The target is a helicase from Bdellovibrio.

Target sequence: MKRSNELLPFTSDGCSMSPNGTPKEPEAFLQCCVRHDYHYWQGGTVEQKAGADEELRSCISNASDKKTGDLYWVGVRVGGGPEFKTPFRWGYGWRQHRGYDALSADEEEQVFTKTKDIDWDGIYRSLKK

Starting antibody Fv, numbered sequentially along each chain: VH: EVQLQESGPSLVKPSQTLSLTCSVTGDSVSTVSWSWIRKFPGNKLEYMGYISPGGSTYYHPSLKSRISITRDTSKNQYYLQLNSVTTEDTATYYCARARLDYWGQGTSVTVSS VL: DIVLTQSPATLSVTPGDSVSLSCRASQSVNFNLHWYQQKSHESPRLLIKYISLLESGIPSRFSGSGSGTDFTLSINSVETEDFGMYFCQQDASSNSTFGGGTKLEIK

Modelled complex:
């Protein structure tokens, strides 16, 4: 009997283990990190992870400076891999670890259905406290 | 490889029901969601709705009173039914996987007396 | 409905030119904004998802940017195969909508 994986509801802690912004703009990176969490939640290939990490770098660089963007990028390149059991590693939304496997049609369907249920305003409100 | 093919009439009279079939190969109509999209003259695209693996449906609110999406898992087909058509329903109709990564070739439907 | 307004309606260019196509949303679509190409007599083809992530097999000369309500599709050094229609699409809500399209044509 074929065993399918299960995608859990999307959650985000903003910029995990890092500030969501600067002292002057304490939420400047929040949308960058939530977007990055969304891609990490669904996981996928190593190329897709590299793209998501580069998006984070660019987003934070534009919100602050290149040094800060590079720092956050290094953090996710070093600690974001799917082999870790951290709460926000690559593919963290799946009950079973999947490494860098491309999403199957069933897995992409679960991303589709669960994405429709995301309350984006609620996510951001909870992170801005 | 996922392939989709629309079939059905090219001409429908006003007030009649438009019925289209999408034949799917390379994937299952019972394990993922499948959608219908149409393109009006003038290149305007409209997302009409989808049917989920559990059989529940989503329909665009403007069509909800007239549209039905169903499937036949034994034939690996799903269907569009649009009631009470008018000339404003003239369009090219596409079936697609609901994530819109695979599309059929499209079928042109004209609503005319 | 969330209205997506694409501009310009038509863009005439010579192969080798670099171009930018605009998509503006009537309200925030977060990052749930996708781009499709449709050539004559073909079905739409997904190019870019979530503002900037290229779909597998799409040439790197395509790129996307933007946030919230203002989005851009960029083509660096247009090739003859790139002429056709381009559509943006949002799925931030269950009522997905498309933009009106931009026609990219040879000058």
């Amino acid at each position: 009997m074929k065993r399918s994986n299960e995608l859990l509801p999307f959650t985000s802690d903003g910029c995990s283990m890092s500030p969501n912004g600067t002292p002057k703009e304490p939420e400047a990176f929040l949308q960058c990190c939530v977007r990055h969490d969304y891609h990490y939640w669904q996981g996928g290939t190593v190329e897709q992870k590299a793209g998501a990490d580069e998006e984070l770098r660019s987003c934070i660089s534009n919100a602050s400076d290149k040094k800060t963007g590079d720092l956050y990028w290094v953090g996710v390149r070093v600690g974001g891999g799917p082999e870790f059991k951290t709460p926000f590693r690559w593919g963290y939304g799946w009950r079973q670890h999947r490494g860098y496997d491309a999403l199957s049609a069933d897995e992409e369907e679960q991303v589709f259905t669960k994405t429709k249920d995301i309350d984006w305003d609620g996510i951001y409100r909870s992170l801005k406290k | 490889e996922v392939q989709l093919q629309e079939s059905g009439p090219s001409l429908v009279k006003p007030s009649q029901t438009l019925s289209l079939t999408c034949s799917v190969t390379g994937d299952s109509v019972s394990t993922v969601s499948w959608s219908w999209i149409r393109k009006f003259p003038g290149n305007k695209l409209e997302y009409m709705g989808y049917i989920s693996p559990g059989g529940s449906t989503y329909y665009h609110p403007s069509l909800k009173s007239r549209i039905s999406i169903t499937r036949d898992t034994s034939k690996n087909q799903y269907y569009l039914q649009l009631n009470s058509v008018t000339t404003e329903d003239t369009a090219t109709y596409y079936c697609a996987r609901a994530r819109l990564d695979y599309w059929g070739q499209g079928t042109s439907v004209t609503v005319s007396s | 409905d969330i209205v997506l307004t694409q501009s310009p309606a038509t863009l005439s260019v010579t192969p080798g030119d670099s171009v930018s196509l605009s998509c503006r949303a009537s309200q925030s679509v977060n990052f749930n904004l996708h781009w499709y190409q449709q050539k004559s007599h073909e079905s739409p083809r997904l190019l870019i998802k979530y503002i900037s992530l290229l779909e597998s097999g799409i040439p790197s000369r395509f790129s996307g940017s933007g946030s919230g309500t203002d989005f851009t599709l960029s083509i660096n050094s247009v090739e003859t195969e790139d002429f056709g229609m381009y559509f943006c699409q949002q799925d931030a809500s269950s009522n997905s909508t498309f933009g009106g399209g931009t026609k990219l044509e040879i000058k």

All structures and outcomes described here are predictions from computer models, and none has been checked by experiment.

The first design carried light N30→Y in CDR-L1 and was predicted to bind far better than the starting antibody. The asparagine had rested against target W120 alone. Tyrosine kept that contact, extended to target D121 and Y124, and formed a hydrogen bond with D121. The gain probably came from pairing a broad ring, suited to aromatic neighbours, with a hydroxyl able to engage a carboxylate. This design became the reference.

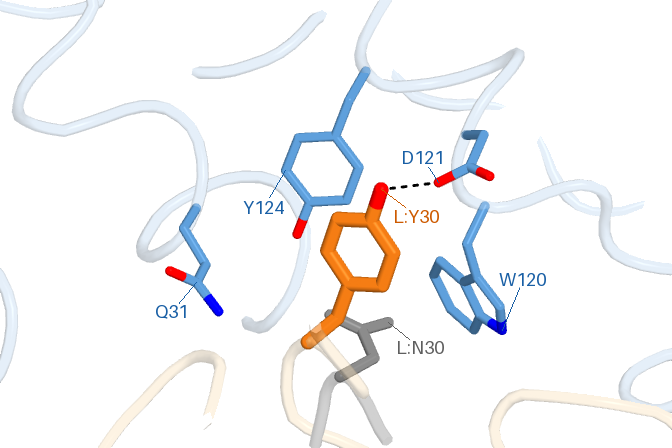
Light N30→Y beside target W120, D121 and Y124, with the old side chain in gray, the new one in orange and target residues in blue. Each close-up shows one of several predicted models, with close polar atoms joined by dashes; the text follows the consensus of the predictions, so the two can differ.

With light F31→L, at the adjacent position, the modelled interaction became weaker. Phenylalanine had lain against target V34, R35, Y38 and W120, and leucine kept all but V34. Target R35 also lost its hydrogen bonds to light S52 and the light Y50 backbone, gaining one to the light G66 backbone. Leucine is similarly hydrophobic, so the ring's size and flat face may have been what mattered. The reference was unchanged.

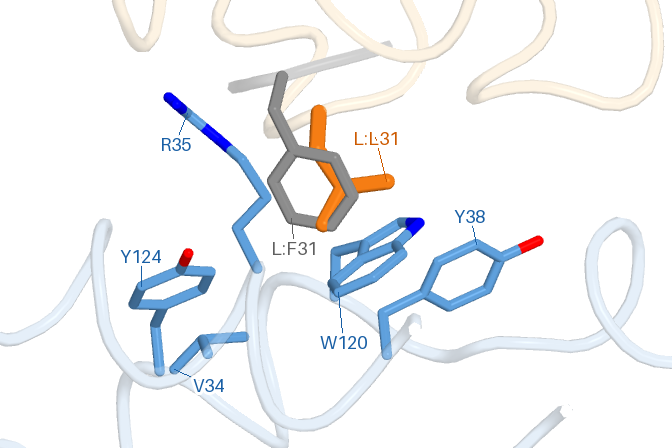
Light F31→L with target V34, R35, Y38 and W120.

The next design, light Y30→R, was predicted to bind worse than the reference. Arginine formed a salt bridge with target D121 and still touched W120, but it gave up Y124, and neighbouring light F31 and N32 lost contact with target V34 and W120, respectively. An exposed charge pair apparently could not make up for the ring's packing, and tyrosine stayed.

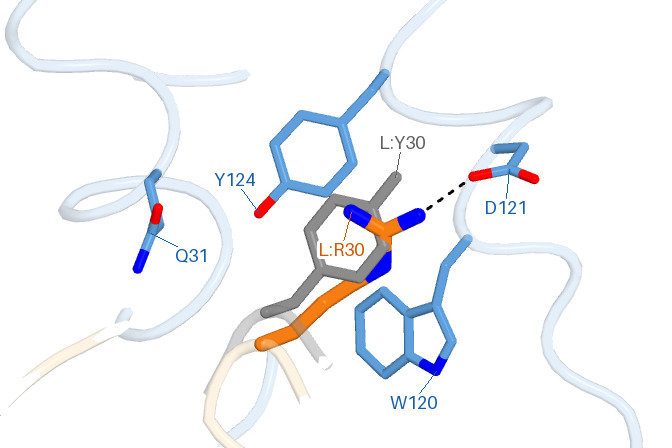
Light Y30→R near target W120, D121 and Y124.

Combining heavy S52→L/P53→V with light Y30→N made the modelled interaction much weaker. In heavy CDR-H2, L52 only grazed target E109, F112 and T113, where serine had made no lasting contact, and V53 met E109 as proline had. Restoring asparagine at light 30 removed the contacts with target D121 and Y124. Given the first design, that reversal probably explained much of the loss, although the heavy replacements may have contributed. None was kept.

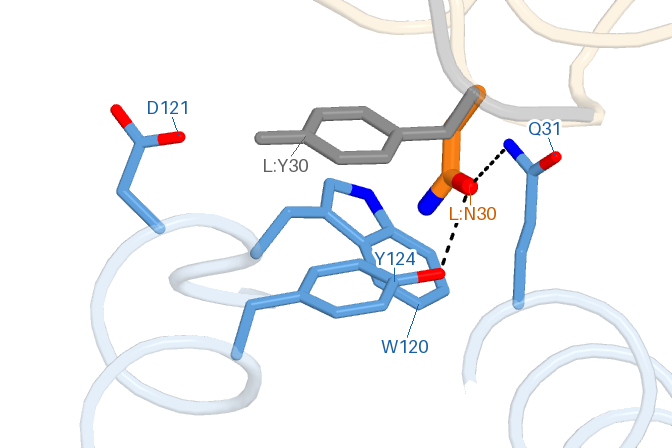
Light Y30→N with target W120, D121 and Y124.

A design with heavy Y50→I/R97→Y and light L53→H was predicted to bind worse. Heavy I50 preserved the contact with target F112, while heavy Y97 lacked even the arginine's faint contact with target E108. Light H53, in CDR-L2, exchanged leucine's contact with target H39 for a hydrogen bond to E55. Meanwhile heavy V32 and S33 lost interactions with target E109, and S33 with F112. The cost could not be assigned to any one replacement, and the reference stood.

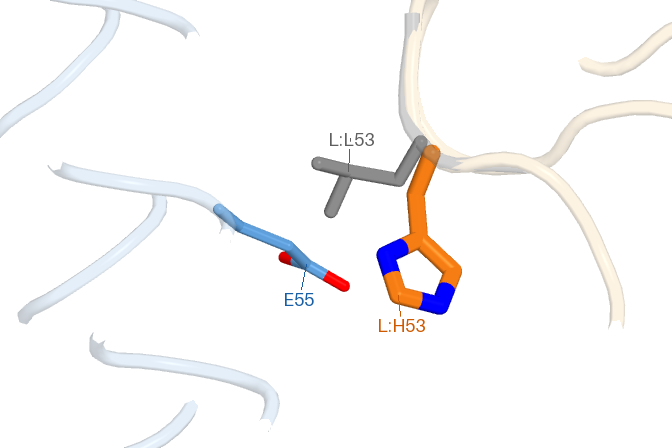
Light L53→H beside target E55, with the old binder laid onto the new pose.

The modelled interaction grew stronger with heavy T31→I/S52→T and light N32→F. In CDR-H1, heavy T31 had only brushed target E109, whereas isoleucine settled against A105 and D106. Heavy 52 made no steady contact before or after. Light F32 reached target Y38 and T115 as well as W120, which the asparagine had already touched. Heavy R97 also gained a salt bridge with target E108, though hydrogen bonds from light Y50 and S52 to target R35 disappeared. Added nonpolar packing from both chains was a plausible cause, but the replacements were not tested separately. All three entered the new reference.

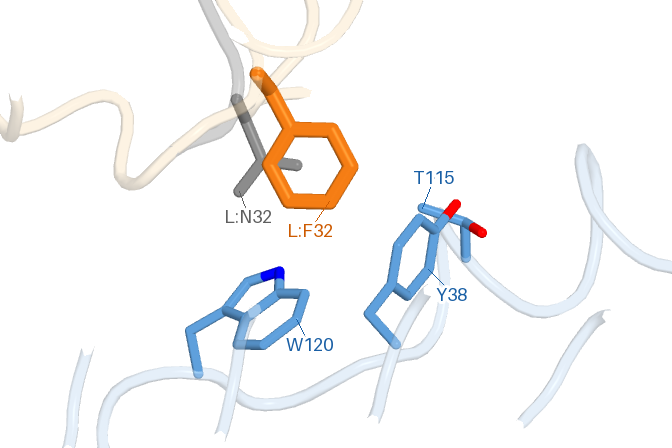
Light N32→F among target Y38, T115 and W120.

Light D91→T, in CDR-L3, left predicted binding about the same. The aspartate had been in marginal contact with target K116, and threonine had no steady partner. So loose a pairing of charges seemed to contribute little, and the replacement was not adopted.

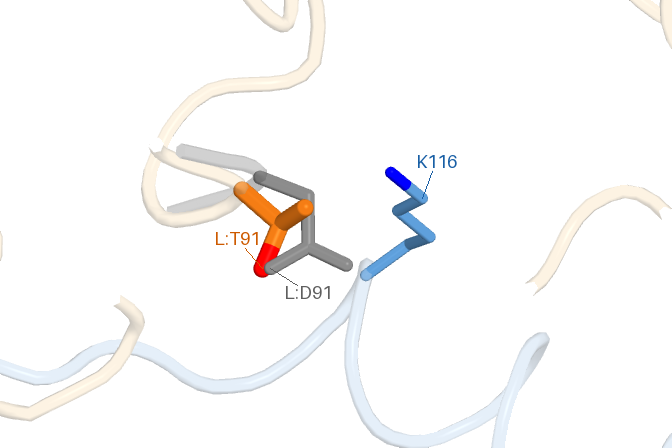
Light D91→T near target K116.

In the same loop, light S94→K/S96→D also produced little change in the modelled interaction. Neither serine had consistently touched the target. Light D96 now formed a salt bridge with target K116, while light K94 brought a like charge to the edge of that same residue, and heavy V32 lost contact with target E109. These effects may have cancelled, or the salt bridge may have been worth little in competition with water. Both serines were retained.

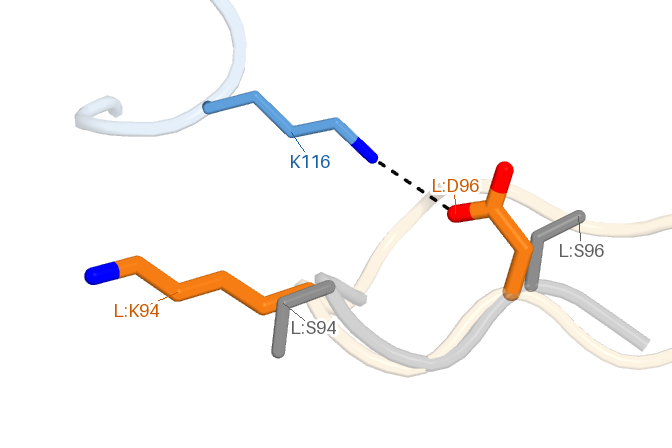
Light S94→K/S96→D around target K116.

The single replacement heavy I31→N was predicted to bind worse. Isoleucine's contacts with target A105 and D106 gave way to a glancing one with E109. This suggested that nonpolar packing at heavy 31 was useful in the reference pose, and isoleucine remained.

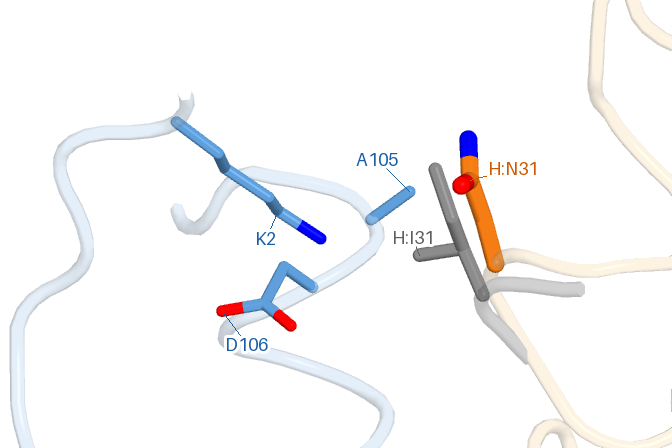
Heavy I31→N beside target A105 and D106.

For heavy Y50→W with light I51→L, the modelled interaction was essentially unchanged. Tryptophan lay against target F112 just as tyrosine had, so the larger ring found no new partner. Light L51 made firmer contact with target R35 than isoleucine had, and heavy D101 was no longer close to the like charge of target E108. These apparently favorable changes brought no clear benefit, and the reference was kept.

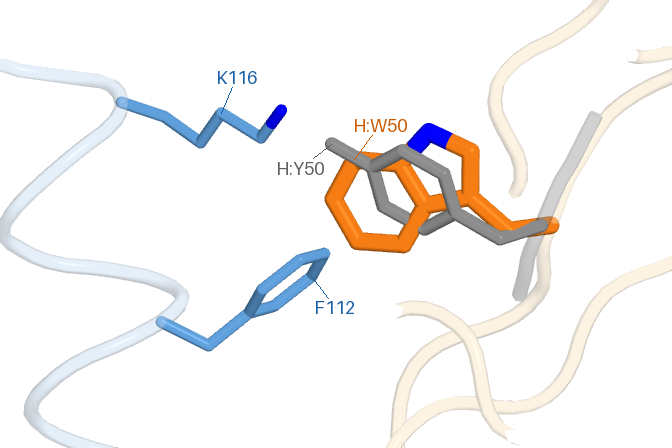
Heavy Y50→W with target F112 and K116.

Heavy I31→F together with light F31→L/L53→I weakened the modelled interaction. The heavy phenylalanine touched target M1 in place of A105 and D106, so greater bulk did not reproduce isoleucine's fit. Light I53 retained target E55 but lost H39. Light L31 met the same target residues as the ring it replaced, R35, Y38 and W120, yet it had already been unfavorable alone and may have been so again. The design was set aside.

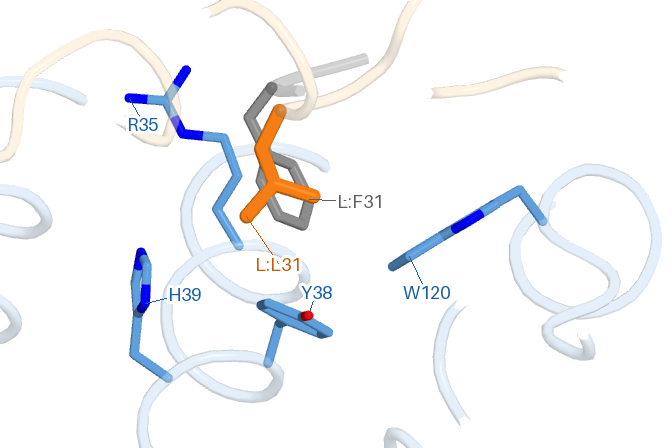
Light F31→L among target R35, Y38 and W120.

Light F31→Q/I51→W/L53→P was predicted to bind far worse. Glutamine kept target R35 and W120 but lost Y38. Tryptophan, replacing an isoleucine that had scarcely reached R35, lay against both R35 and target C59. Proline kept target E55 but not H39, and its light-chain neighbour S52 lost a hydrogen bond to E55. Removing the aromatic ring and constraining the CDR-L2 backbone were both plausible causes. The reference again stood.

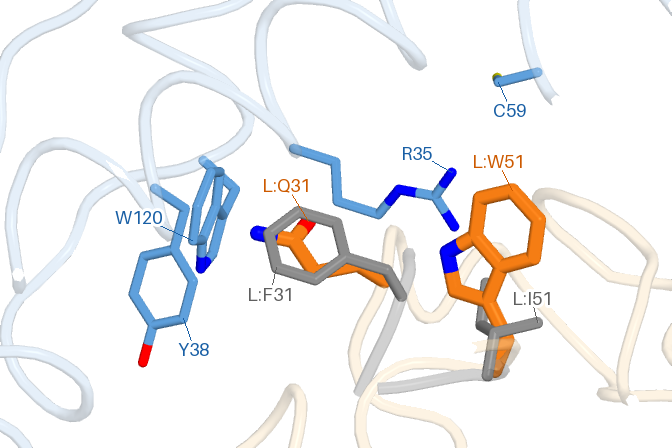
Light F31→Q/I51→W with target R35, Y38, C59 and W120.

With heavy I31→S/R99→H, the modelled interaction became much weaker. Serine kept only a trace of contact with target A105 and none with D106. In CDR-H3, arginine had lain along target E108 and F112 and hydrogen-bonded to the E108 backbone, whereas histidine touched only F112. Both sites thus lost contacts with nothing in return, and the pair was not carried forward.

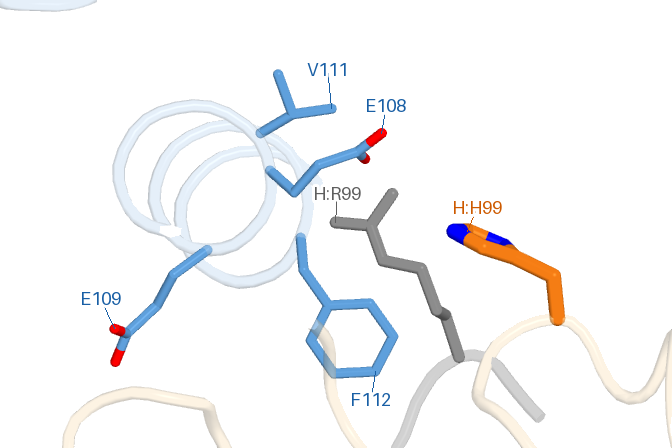
Heavy R99→H near target E108 and F112.

Heavy I31→S/R99→Y was predicted to bind better than the reference. Serine only skimmed target A105 and E108, and tyrosine kept F112 while giving up arginine's hold on E108. The pose shifted, however. Heavy V32 left target A105 and E109, and heavy S33 lost its backbone hydrogen bond to E109, which instead formed hydrogen bonds with heavy T52 and the heavy G54 backbone. This design differed from the preceding one only at heavy 99, so tyrosine accounted for its advantage over that design. The larger ring may have fitted F112 better and favored the new pose, in which isoleucine's packing seemed dispensable. Both replacements were kept.

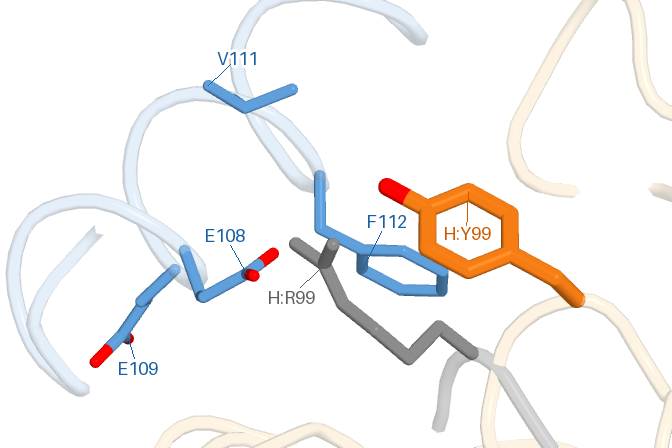
Heavy R99→Y near target E108, E109 and F112.

This design was the best overall and was predicted to bind far better than the starting antibody. It differed from the start by heavy T31→S/S52→T/R99→Y and light N30→Y/N32→F.

Final sequence: VH: EVQLQESGPSLVKPSQTLSLTCSVTGDSVSSVSWSWIRKFPGNKLEYMGYITPGGSTYYHPSLKSRISITRDTSKNQYYLQLNSVTTEDTATYYCARAYLDYWGQGTSVTVSS VL: DIVLTQSPATLSVTPGDSVSLSCRASQSVYFFLHWYQQKSHESPRLLIKYISLLESGIPSRFSGSGSGTDFTLSINSVETEDFGMYFCQQDASSNSTFGGGTKLEIK

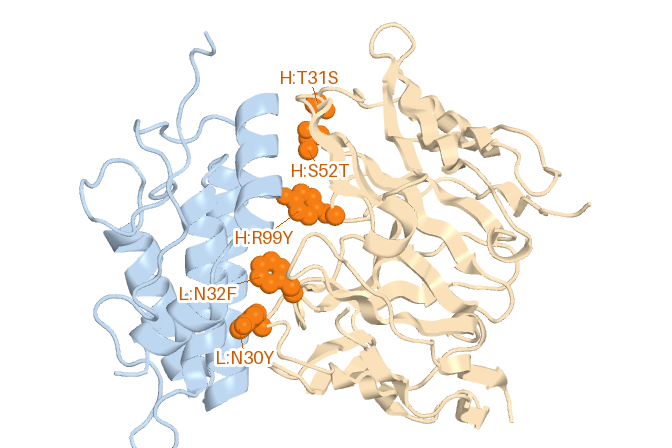
The whole final complex, with the target in pale blue, the binder in pale orange and side chains that differ from the start as orange spheres.

The predictions favored aromatic coverage of two patches on the target's helices. Around target Y38, W120 and Y124, they favored tyrosine at light 30, with its hydrogen bond to target D121, and phenylalanine at light 31. Phenylalanine at light 32 extended this cluster, though its effect was never isolated. Around target F112, they favored tyrosine at heavy 99, supported by a ring at heavy 50 and the small heavy S33 and A98. Polar contacts completed the modelled interface, with heavy T52 and G54 engaging target E109, and light Y50 and S52 engaging target R35.

The predictions argued against arginine or asparagine at light 30, losing the ring at light 31, and histidine at heavy 99. Every design replacing light L53 also fared worse, though always with other changes present. New salt bridges to target D121 or K116 brought no net predicted gain, so well-fitted rings appeared more valuable here than added charges.